Mutations in a minibinder against an Escherichia adhesin regulator

The target was an adhesin biosynthesis transcription regulatory family protein from Escherichia, or possibly one domain of it.

Target sequence: MSMDLDSSANKLCFTKLKKNFISPGKLDEEQFWLLVEISSIHSEKVIKAMRDHLVHGIPRKNVCDEYNVNNGYLSTSLSRLNYIHRVASYLSKFYQG

Starting binder sequence: SEEERELYKILFELALDEFLEIYDRNEDDPEINRVLNEVFYYKERGDYEEALRIIREFLARNQ

A model of the two together, with the target as the first chain:
Amino acid sequence: MSMDLDSSANKLCFTKLKKNFISPGKLDEEQFWLLVEISSIHSEKVIKAMRDHLVHGIPRKNVCDEYNVNNGYLSTSLSRLNYIHRVASYLSKFYQG
Amino acid sequence: SEEERELYKILFELALDEFLEIYDRNEDDPEINRVLNEVFYYKERGDYEEALRIIREFLARNQ
């Protein structure tokens, strides 16, 4: 499944950024709101669903049902937030004294 | 063709960004929710041409 270790296409930062998802229930609440602040996501329903999923670990199906959110839009939004998360993680080295 | 499909995917993603800016300000409107559901139905099946057509029709109708 995985190619040999040194495939440049599979080791590119872009590919790694897309594959390193925030684990459900593992994101700090303040961190979540900072990521949302950077994003262009403004849907109150999607933001609440993402918060419950990423911060509190509630399954995607349950948050979609609770907030009446399209599952595809939630998945798209989670991917957008994860991308921001990974870029911010790389940017952090420029803010360390 | 594979090249055409990739072009439609790119065009769709640009149109989706525009649509979602409108959607986010109107997320309780039944019409926009129906459009969103249709768009994502086709996007998830890889039919970017149809997803794009749906968005463009909505944008034209609401401008």
């Amino acid at each position: 499944m995985s190619m040999d270790l040194d495939s440049s296409a599979n080791k590119l930062c872009f590919t790694k950024l897309k594959k390193n998802f925030i684990s459900p229930g593992k994101l700090d609440e303040e961190q979540f709101w900072l990521l949302v602040e950077i994003s262009s996501i403004h849907s109150e329903k999607v933001i609440k669903a993402m918060r419950d999923h990423l911060v509190h670990g509630i399954p995607r199906k349950n948050v979609c049902d609770e907030y009446n959110v399209n599952n595809g839009y939630l998945s798209t939004s989670l991917s957008r937030l994860n991308y921001i998360h990974r870029v911010a993680s790389y940017l952090s080295k420029f803010y360390q004294g | 063709s594979e090249e055409e499909r990739e072009l439609y995917k790119i065009l769709f993603e640009l149109a989706l960004d525009e649509f979602l800016e409108i959607y986010d300000r109107n997320e309780d409107d039944p019409e926009i929710n129906r459009v969103l559901n249709e768009v994502f139905y086709y996007k998830e099946r890889g039919d970017y041409e149809e997803a794009l057509r749906i968005i463009r029709e909505f944008l034209a109708r609401n401008q």

All structures and binding effects below were predicted by computer, and none was measured.

1. Threonine in place of the binder's Asp28 was predicted to destabilize the complex severely. From its position in a loop, the aspartate had formed a salt bridge with target Lys45. Threonine is neutral and cannot make that pairing, which may explain why the variant could not be placed reliably on the target. The starting design remained the running best.

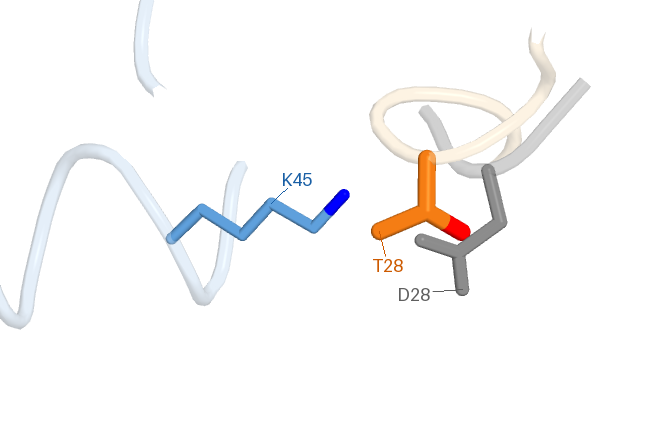
Threonine (orange) in place of binder Asp28 (gray), with target Lys45 (blue) and the variant laid onto the earlier pose. Only one of the repeated predictions is pictured each time, with dashes for its possible hydrogen bonds; the text goes by what most predictions agree on, which may be fewer bonds.

2. With asparagine in place of Asp24, in the binder's first helix, predicted binding was reduced. Asp24 had nestled against target His42 and Ser43, hydrogen bonding to their backbone and to target Tyr73. Asparagine is about the same size but trades an acceptor oxygen for a donor group, which may fit poorly on so short a side chain. No dependable pose was available to check this, and Asp24 stayed.

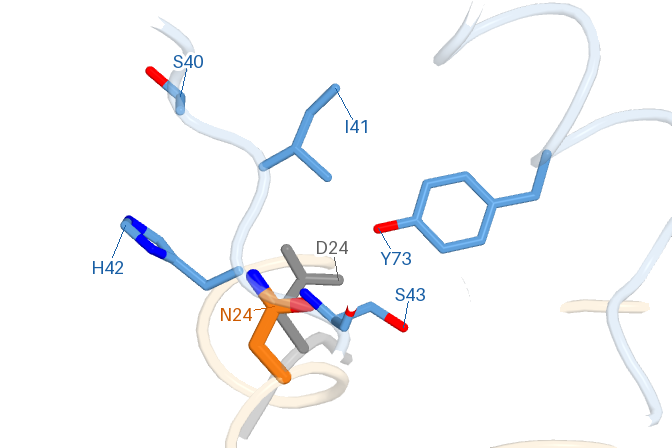
Asparagine in place of binder Asp24, with target Ser40, Ile41, His42, Ser43 and Tyr73.

3. Arginine in place of the binder's loop residue Glu27 had a strongly negative predicted effect. The glutamate had hydrogen bonded to target Ser43 and rested against both that serine and target Lys45. A positive side chain beside the lysine would plausibly turn attraction into repulsion, although the variant's binding geometry was uncertain. The mutation was dropped.

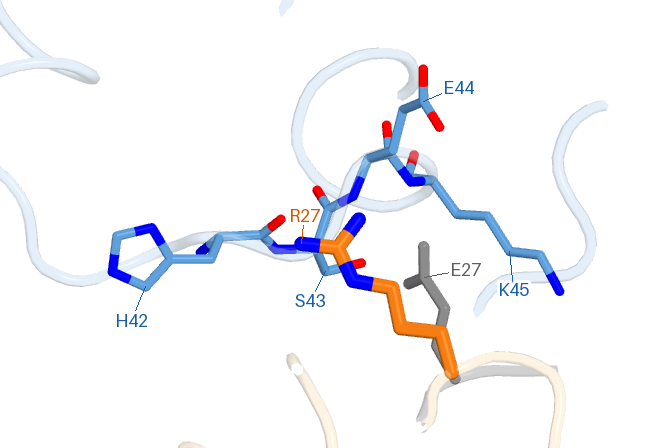
Arginine in place of binder Glu27, overlaid on the earlier pose, with target His42, Ser43, Glu44 and Lys45.

4. Lysine in place of Arg34, in the binder's second helix, left predicted binding essentially unchanged. Neither side chain made a lasting contact with the target, and both are positive, so the tolerance was understandable. Binder Leu36 lost its contact with target Tyr73 at no evident cost. The running best kept its arginine.

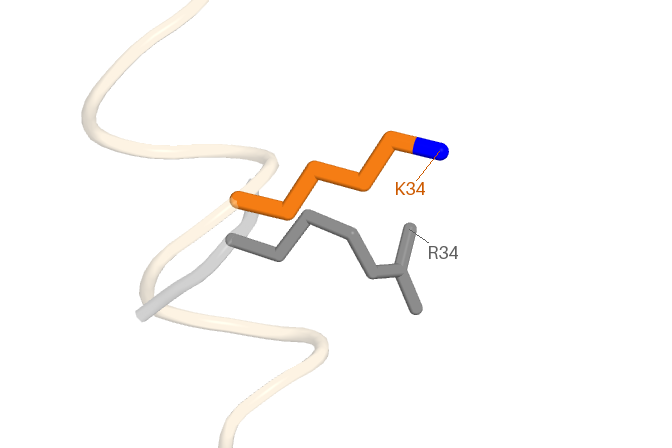
Lysine in place of binder Arg34, with no target residue near enough to draw.

5. Phenylalanine in place of the binder's Leu36 was predicted to be harmful. This second-helix leucine had lain against target Asn70 and Tyr73. Phenylalanine is also hydrophobic, but its larger, rigid ring may not fit the same space. The design had no well-defined binding mode and was set aside.

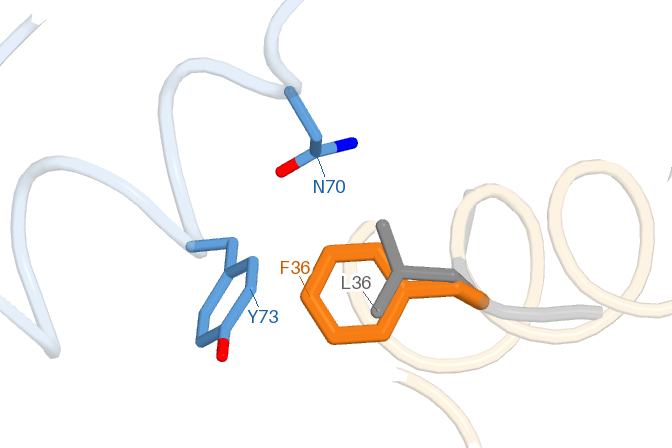
Phenylalanine in place of binder Leu36, overlaid on the earlier pose, with target Asn70 and Tyr73.

6. Glutamine in place of the binder's Glu27 reduced predicted binding. Glutamine has nearly the same shape and could in principle still hydrogen bond to target Ser43, but it offers no negative charge to target Lys45. That made lost attraction a reasonable explanation, though the new contacts could not be established. Glu27 was retained.

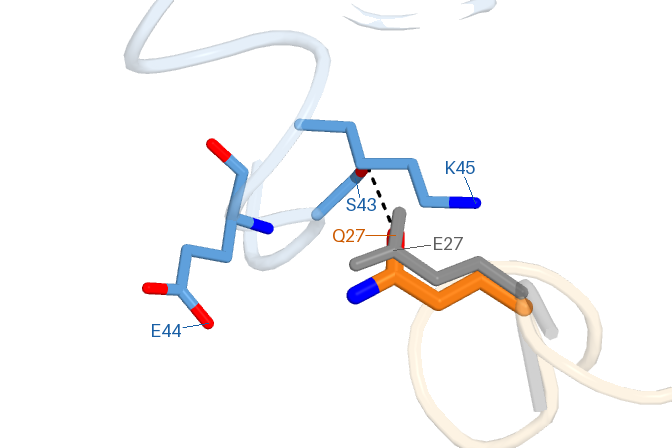
Glutamine in place of binder Glu27, with target Ser43, Glu44 and Lys45.

7. Alanine in place of Ile10, in the binder's first helix, was predicted to stabilize the complex. Neither residue touched the target consistently, so contacts did not explain the gain. Alanine favors a helix more than the beta-branched isoleucine does, and it may have supported the binder's own fold. This design became the running best.

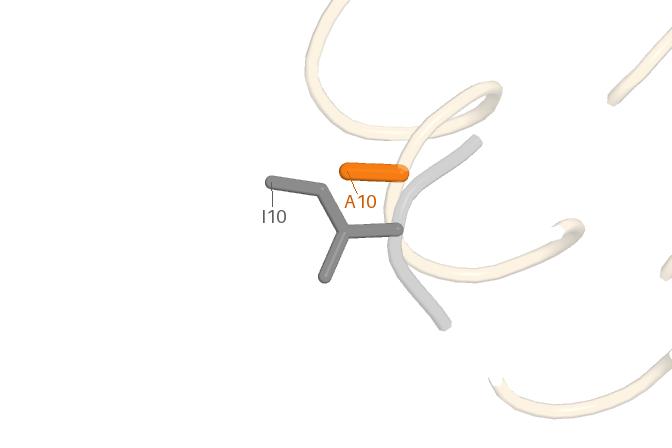
Alanine in place of binder Ile10, with no target residue close enough to show.

8. With aspartate in place of the binder's Asn37, predicted binding was improved. This second-helix position hydrogen bonded to target Asn70 both before and after the mutation. A charged carboxylate can be a stronger acceptor than a neutral amide, so the existing bond may have become more favorable. Asp37 was carried forward along with Ala10.

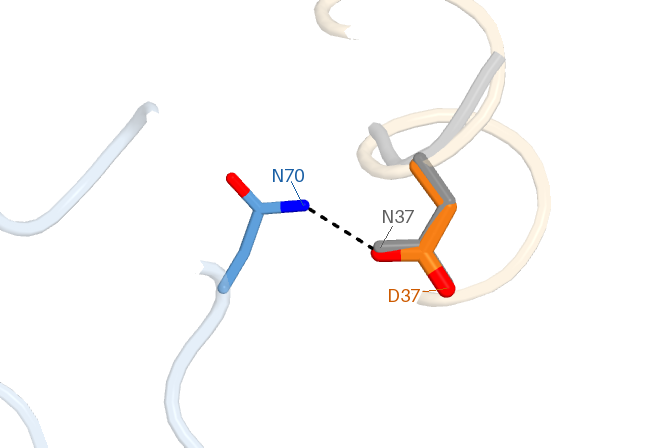
Aspartate in place of binder Asn37, with target Asn70.

9. Methionine in place of Leu7, in the binder's first helix, had a positive predicted effect. A branched hydrophobic side chain gave way to a more flexible one, but neither had a persistent partner on the target, and the contacts offered no explanation. Met7 joined Ala10 and Asp37 in the running best.

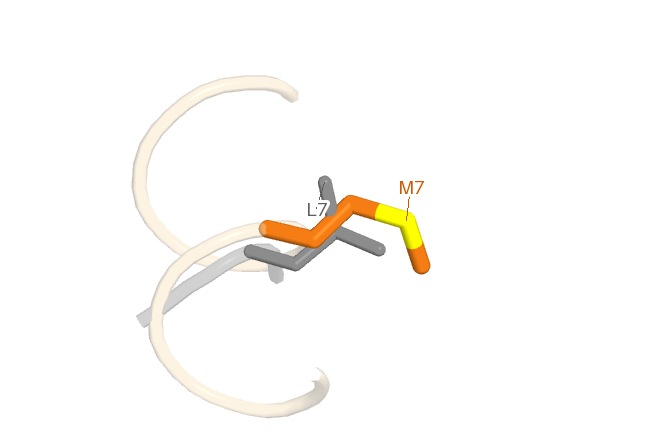
Methionine in place of binder Leu7, with no target residue within drawing range.

10. Leucine in place of the binder's Phe40 was predicted to be very harmful. In the running best, this second-helix ring covered target Asn70, Gly72, Tyr73 and Thr76, whereas leucine reached only Gly72. Binder Asn33 gained a hydrogen bond to target Asn70, but binder Asp17 lost its salt bridge to target Arg80, and binder Glu27 lost contacts with target Ser43 and Glu44. The broad aromatic face probably helped seat the whole interface. Phe40 stayed.

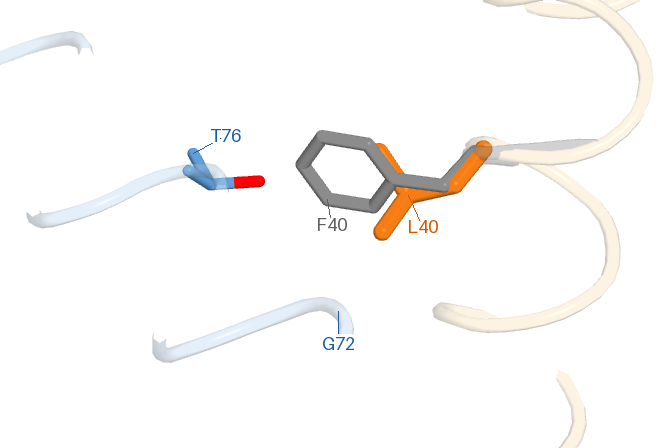
Leucine in place of binder Phe40, with target Gly72 and Thr76 and the old binder laid onto the new pose.

11. Glycine in place of the binder's Asp17 sharply reduced predicted binding. It removed the side chain that had formed a salt bridge with target Arg80, and no trustworthy pose remained. Glycine also tends to loosen helices, so the cost could have come from the missing charge, a weaker first helix, or both. The mutation was not kept.

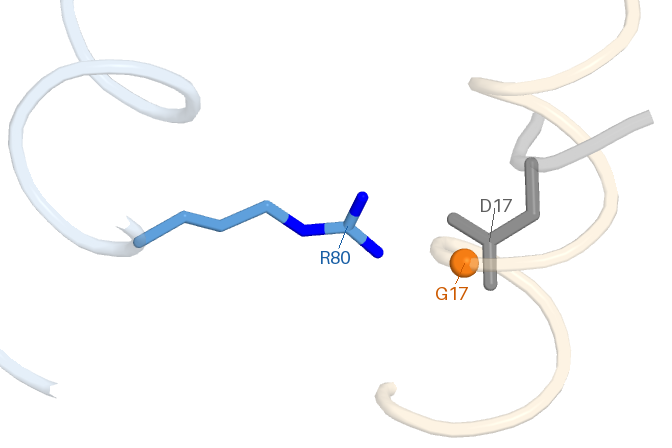
Glycine in place of binder Asp17, with target Arg80.

12. Tyrosine in place of the binder's Glu27 was predicted to destabilize the complex greatly. In the running best, Glu27 lay against target Ser43 and Lys45 and hydrogen bonded to Ser43 and the backbone of target Glu44 and Lys45, despite the like charge of Glu44. Its own backbone also bonded to Lys45. A bulky neutral ring probably could not reproduce this network. The variant's placement was unresolved, and the running best stood.

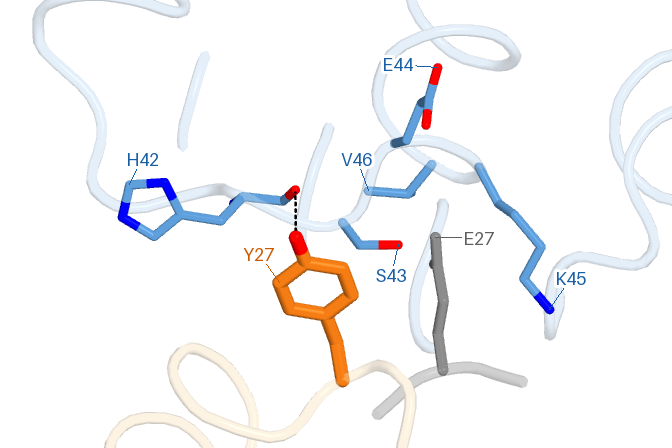
Tyrosine in place of binder Glu27, with target His42, Ser43, Glu44, Lys45 and Val46.

13. For serine in place of the binder's Leu36, the predicted effect was strongly negative. Leucine's packing against target Asn70 and Tyr73 gave way to hydrogen bonds with Asn70 and the Tyr73 backbone, plus contact with target Gly72. The binder shifted, and its Glu13, Leu16 and Asp17 gained contacts with target Arg86, Thr76 and Arg80, respectively. However, binder Asp24 and Glu27 no longer packed against target Ser43, and Glu27 lost its bond to the backbone of target Glu44. The new contacts apparently did not compensate, and the design was discarded.

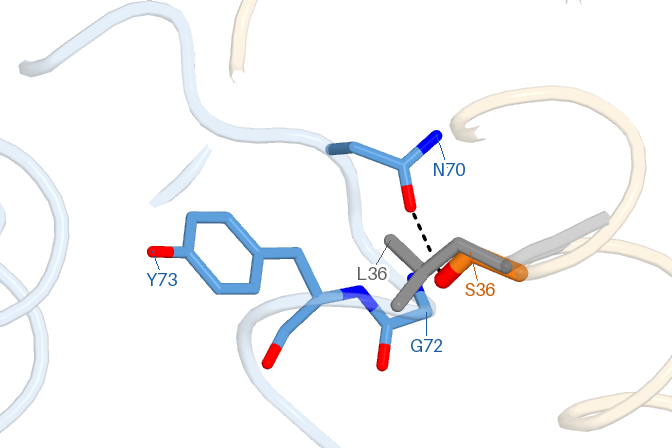
Serine in place of binder Leu36, with target Asn70, Gly72 and Tyr73 and the old binder laid onto the new pose.

14. Glutamine in place of the binder's Glu27, this time alongside Met7, Ala10 and Asp37, greatly reduced predicted binding. Only the hydrogen bond to target Ser43 survived, while the packing and the bonds to target Glu44 and Lys45 disappeared. The penalty was larger than in design 6, perhaps because the glutamate now had more interactions to lose. Glu27 was again retained.

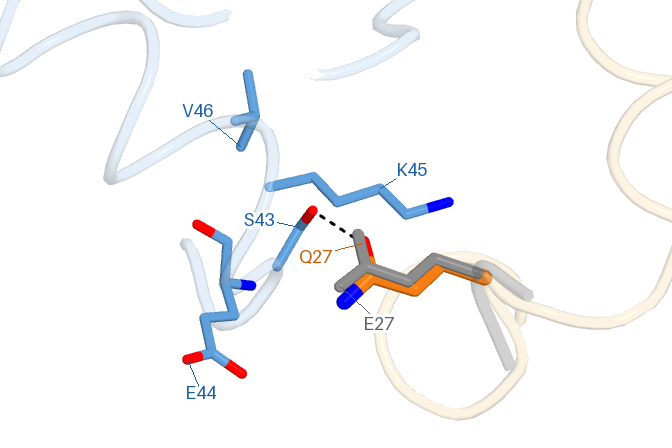
Glutamine in place of binder Glu27, with target Ser43, Glu44, Lys45 and Val46.

15. Methionine in place of Tyr23, in the binder's first helix, was predicted to be harmful. The tyrosine had leaned on target Tyr73. Methionine touched target Tyr73 and Thr76 and bonded to Tyr73 through its own backbone, but the binder moved. Its Leu16, Asp17 and Leu20 gained contacts with target Thr76, Arg80 and Ile41, respectively, while its Asp24 and Glu27 suffered the same losses as in design 13. The ring may have helped hold the original alignment, and Tyr23 stayed.

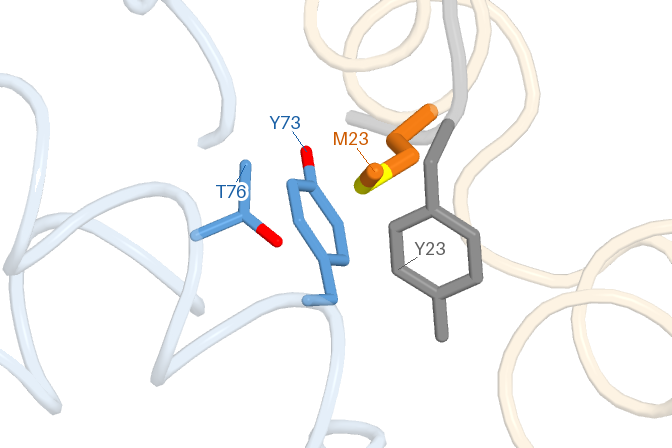
Methionine in place of binder Tyr23, with target Tyr73 and Thr76 and the old binder laid onto the new pose.

16. Glutamate in place of the binder's Asp24 was predicted to destabilize the complex. The longer acid kept a hydrogen bond to target Tyr73, packed against it and formed a salt bridge with target Arg80, but it left target His42 and Ser43. Binder Glu27 also lost bonds to the backbone of target Glu44 and Lys45. The new salt bridge seemed a poor trade for the hold on that stretch of backbone, and the mutation was dropped.

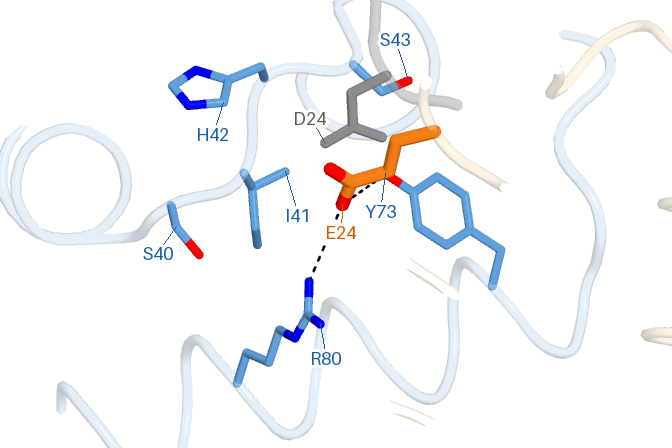
Glutamate in place of binder Asp24, with target Ser40, Ile41, His42, Ser43, Tyr73 and Arg80.

17. Glutamine in place of the binder's Asp24 was predicted to be harmless, with no clear gain. It gave up the hydrogen bonds to target Ser43 and Tyr73 but still lay against target His42 and Ser43, bonding to His42 and to the backbone of target Ser40 and His42. Taken with the asparagine and glutamate results, this suggested that hydrogen-bond geometry at this target loop mattered more than charge. The running best kept Asp24.

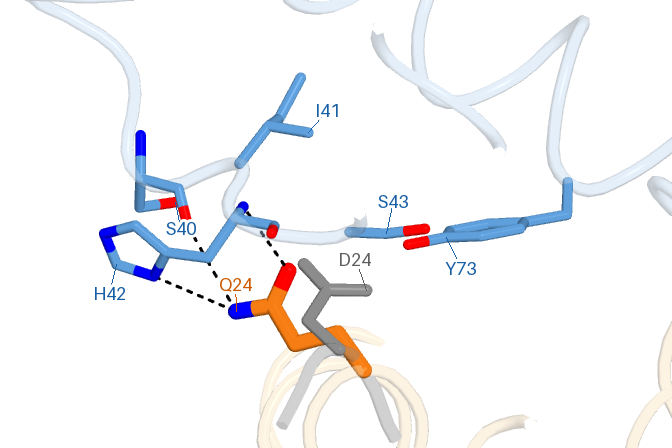
Glutamine in place of binder Asp24, with target Ser40, Ile41, His42, Ser43 and Tyr73.

18. With glutamate in place of the binder's Leu36, predicted binding was reduced drastically. No convincing bound arrangement emerged. Leucine had fitted against target Asn70 and Tyr73, where a carboxylate would probably pay a price for shedding water. Together with the phenylalanine and serine results, this pointed to a preference for a medium-sized aliphatic side chain. Leu36 stayed.

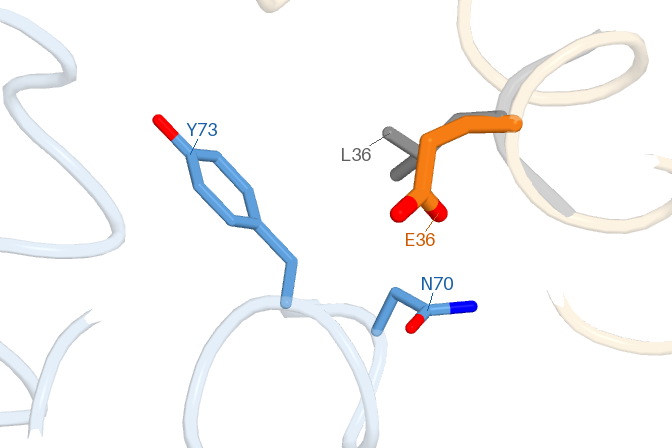
Glutamate in place of binder Leu36, overlaid on the earlier pose, with target Asn70 and Tyr73.

The best overall was design 9, with methionine in place of Leu7, alanine in place of Ile10 and aspartate in place of Asn37. Its predicted binding was greatly improved over the start, and its interface was modelled with confidence.

Final binder sequence: SEEEREMYKALFELALDEFLEIYDRNEDDPEINRVLDEVFYYKERGDYEEALRIIREFLARNQ

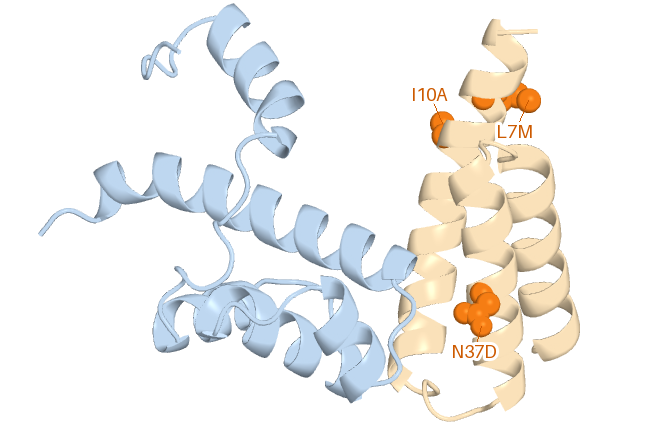
The whole final complex, with the target pale blue, the binder pale orange and the side chains that differ from the start as orange spheres.

Against this target, the predictions favored a closely fitted hydrophobic patch, with binder Leu20, Tyr23, Leu36 and Phe40 gathered around target Tyr73. Aromatic rings did better than the aliphatic or sulfur-containing replacements tried at binder positions 40 and 23, and leucine at 36 did better than a larger, a small polar or a charged residue. Leu20 was never varied.

Around that patch they favored acidic binder residues: Asp17 for target Arg80, Asp28 for target Lys45, Glu27 for target Ser43 through Lys45, and Asp37 for target Asn70. Binder position 24 suited a side chain able to hydrogen bond to the target loop around His42, as aspartate and glutamine did. Away from the interface, binder Met7 and Ala10 were favored for reasons the contacts did not reveal.

The predictions argued against removing the acids at binder positions 17, 27 or 28, using asparagine or glutamate at 24, shrinking Phe40, or gaining new contacts at the expense of those with target His42 through Lys45.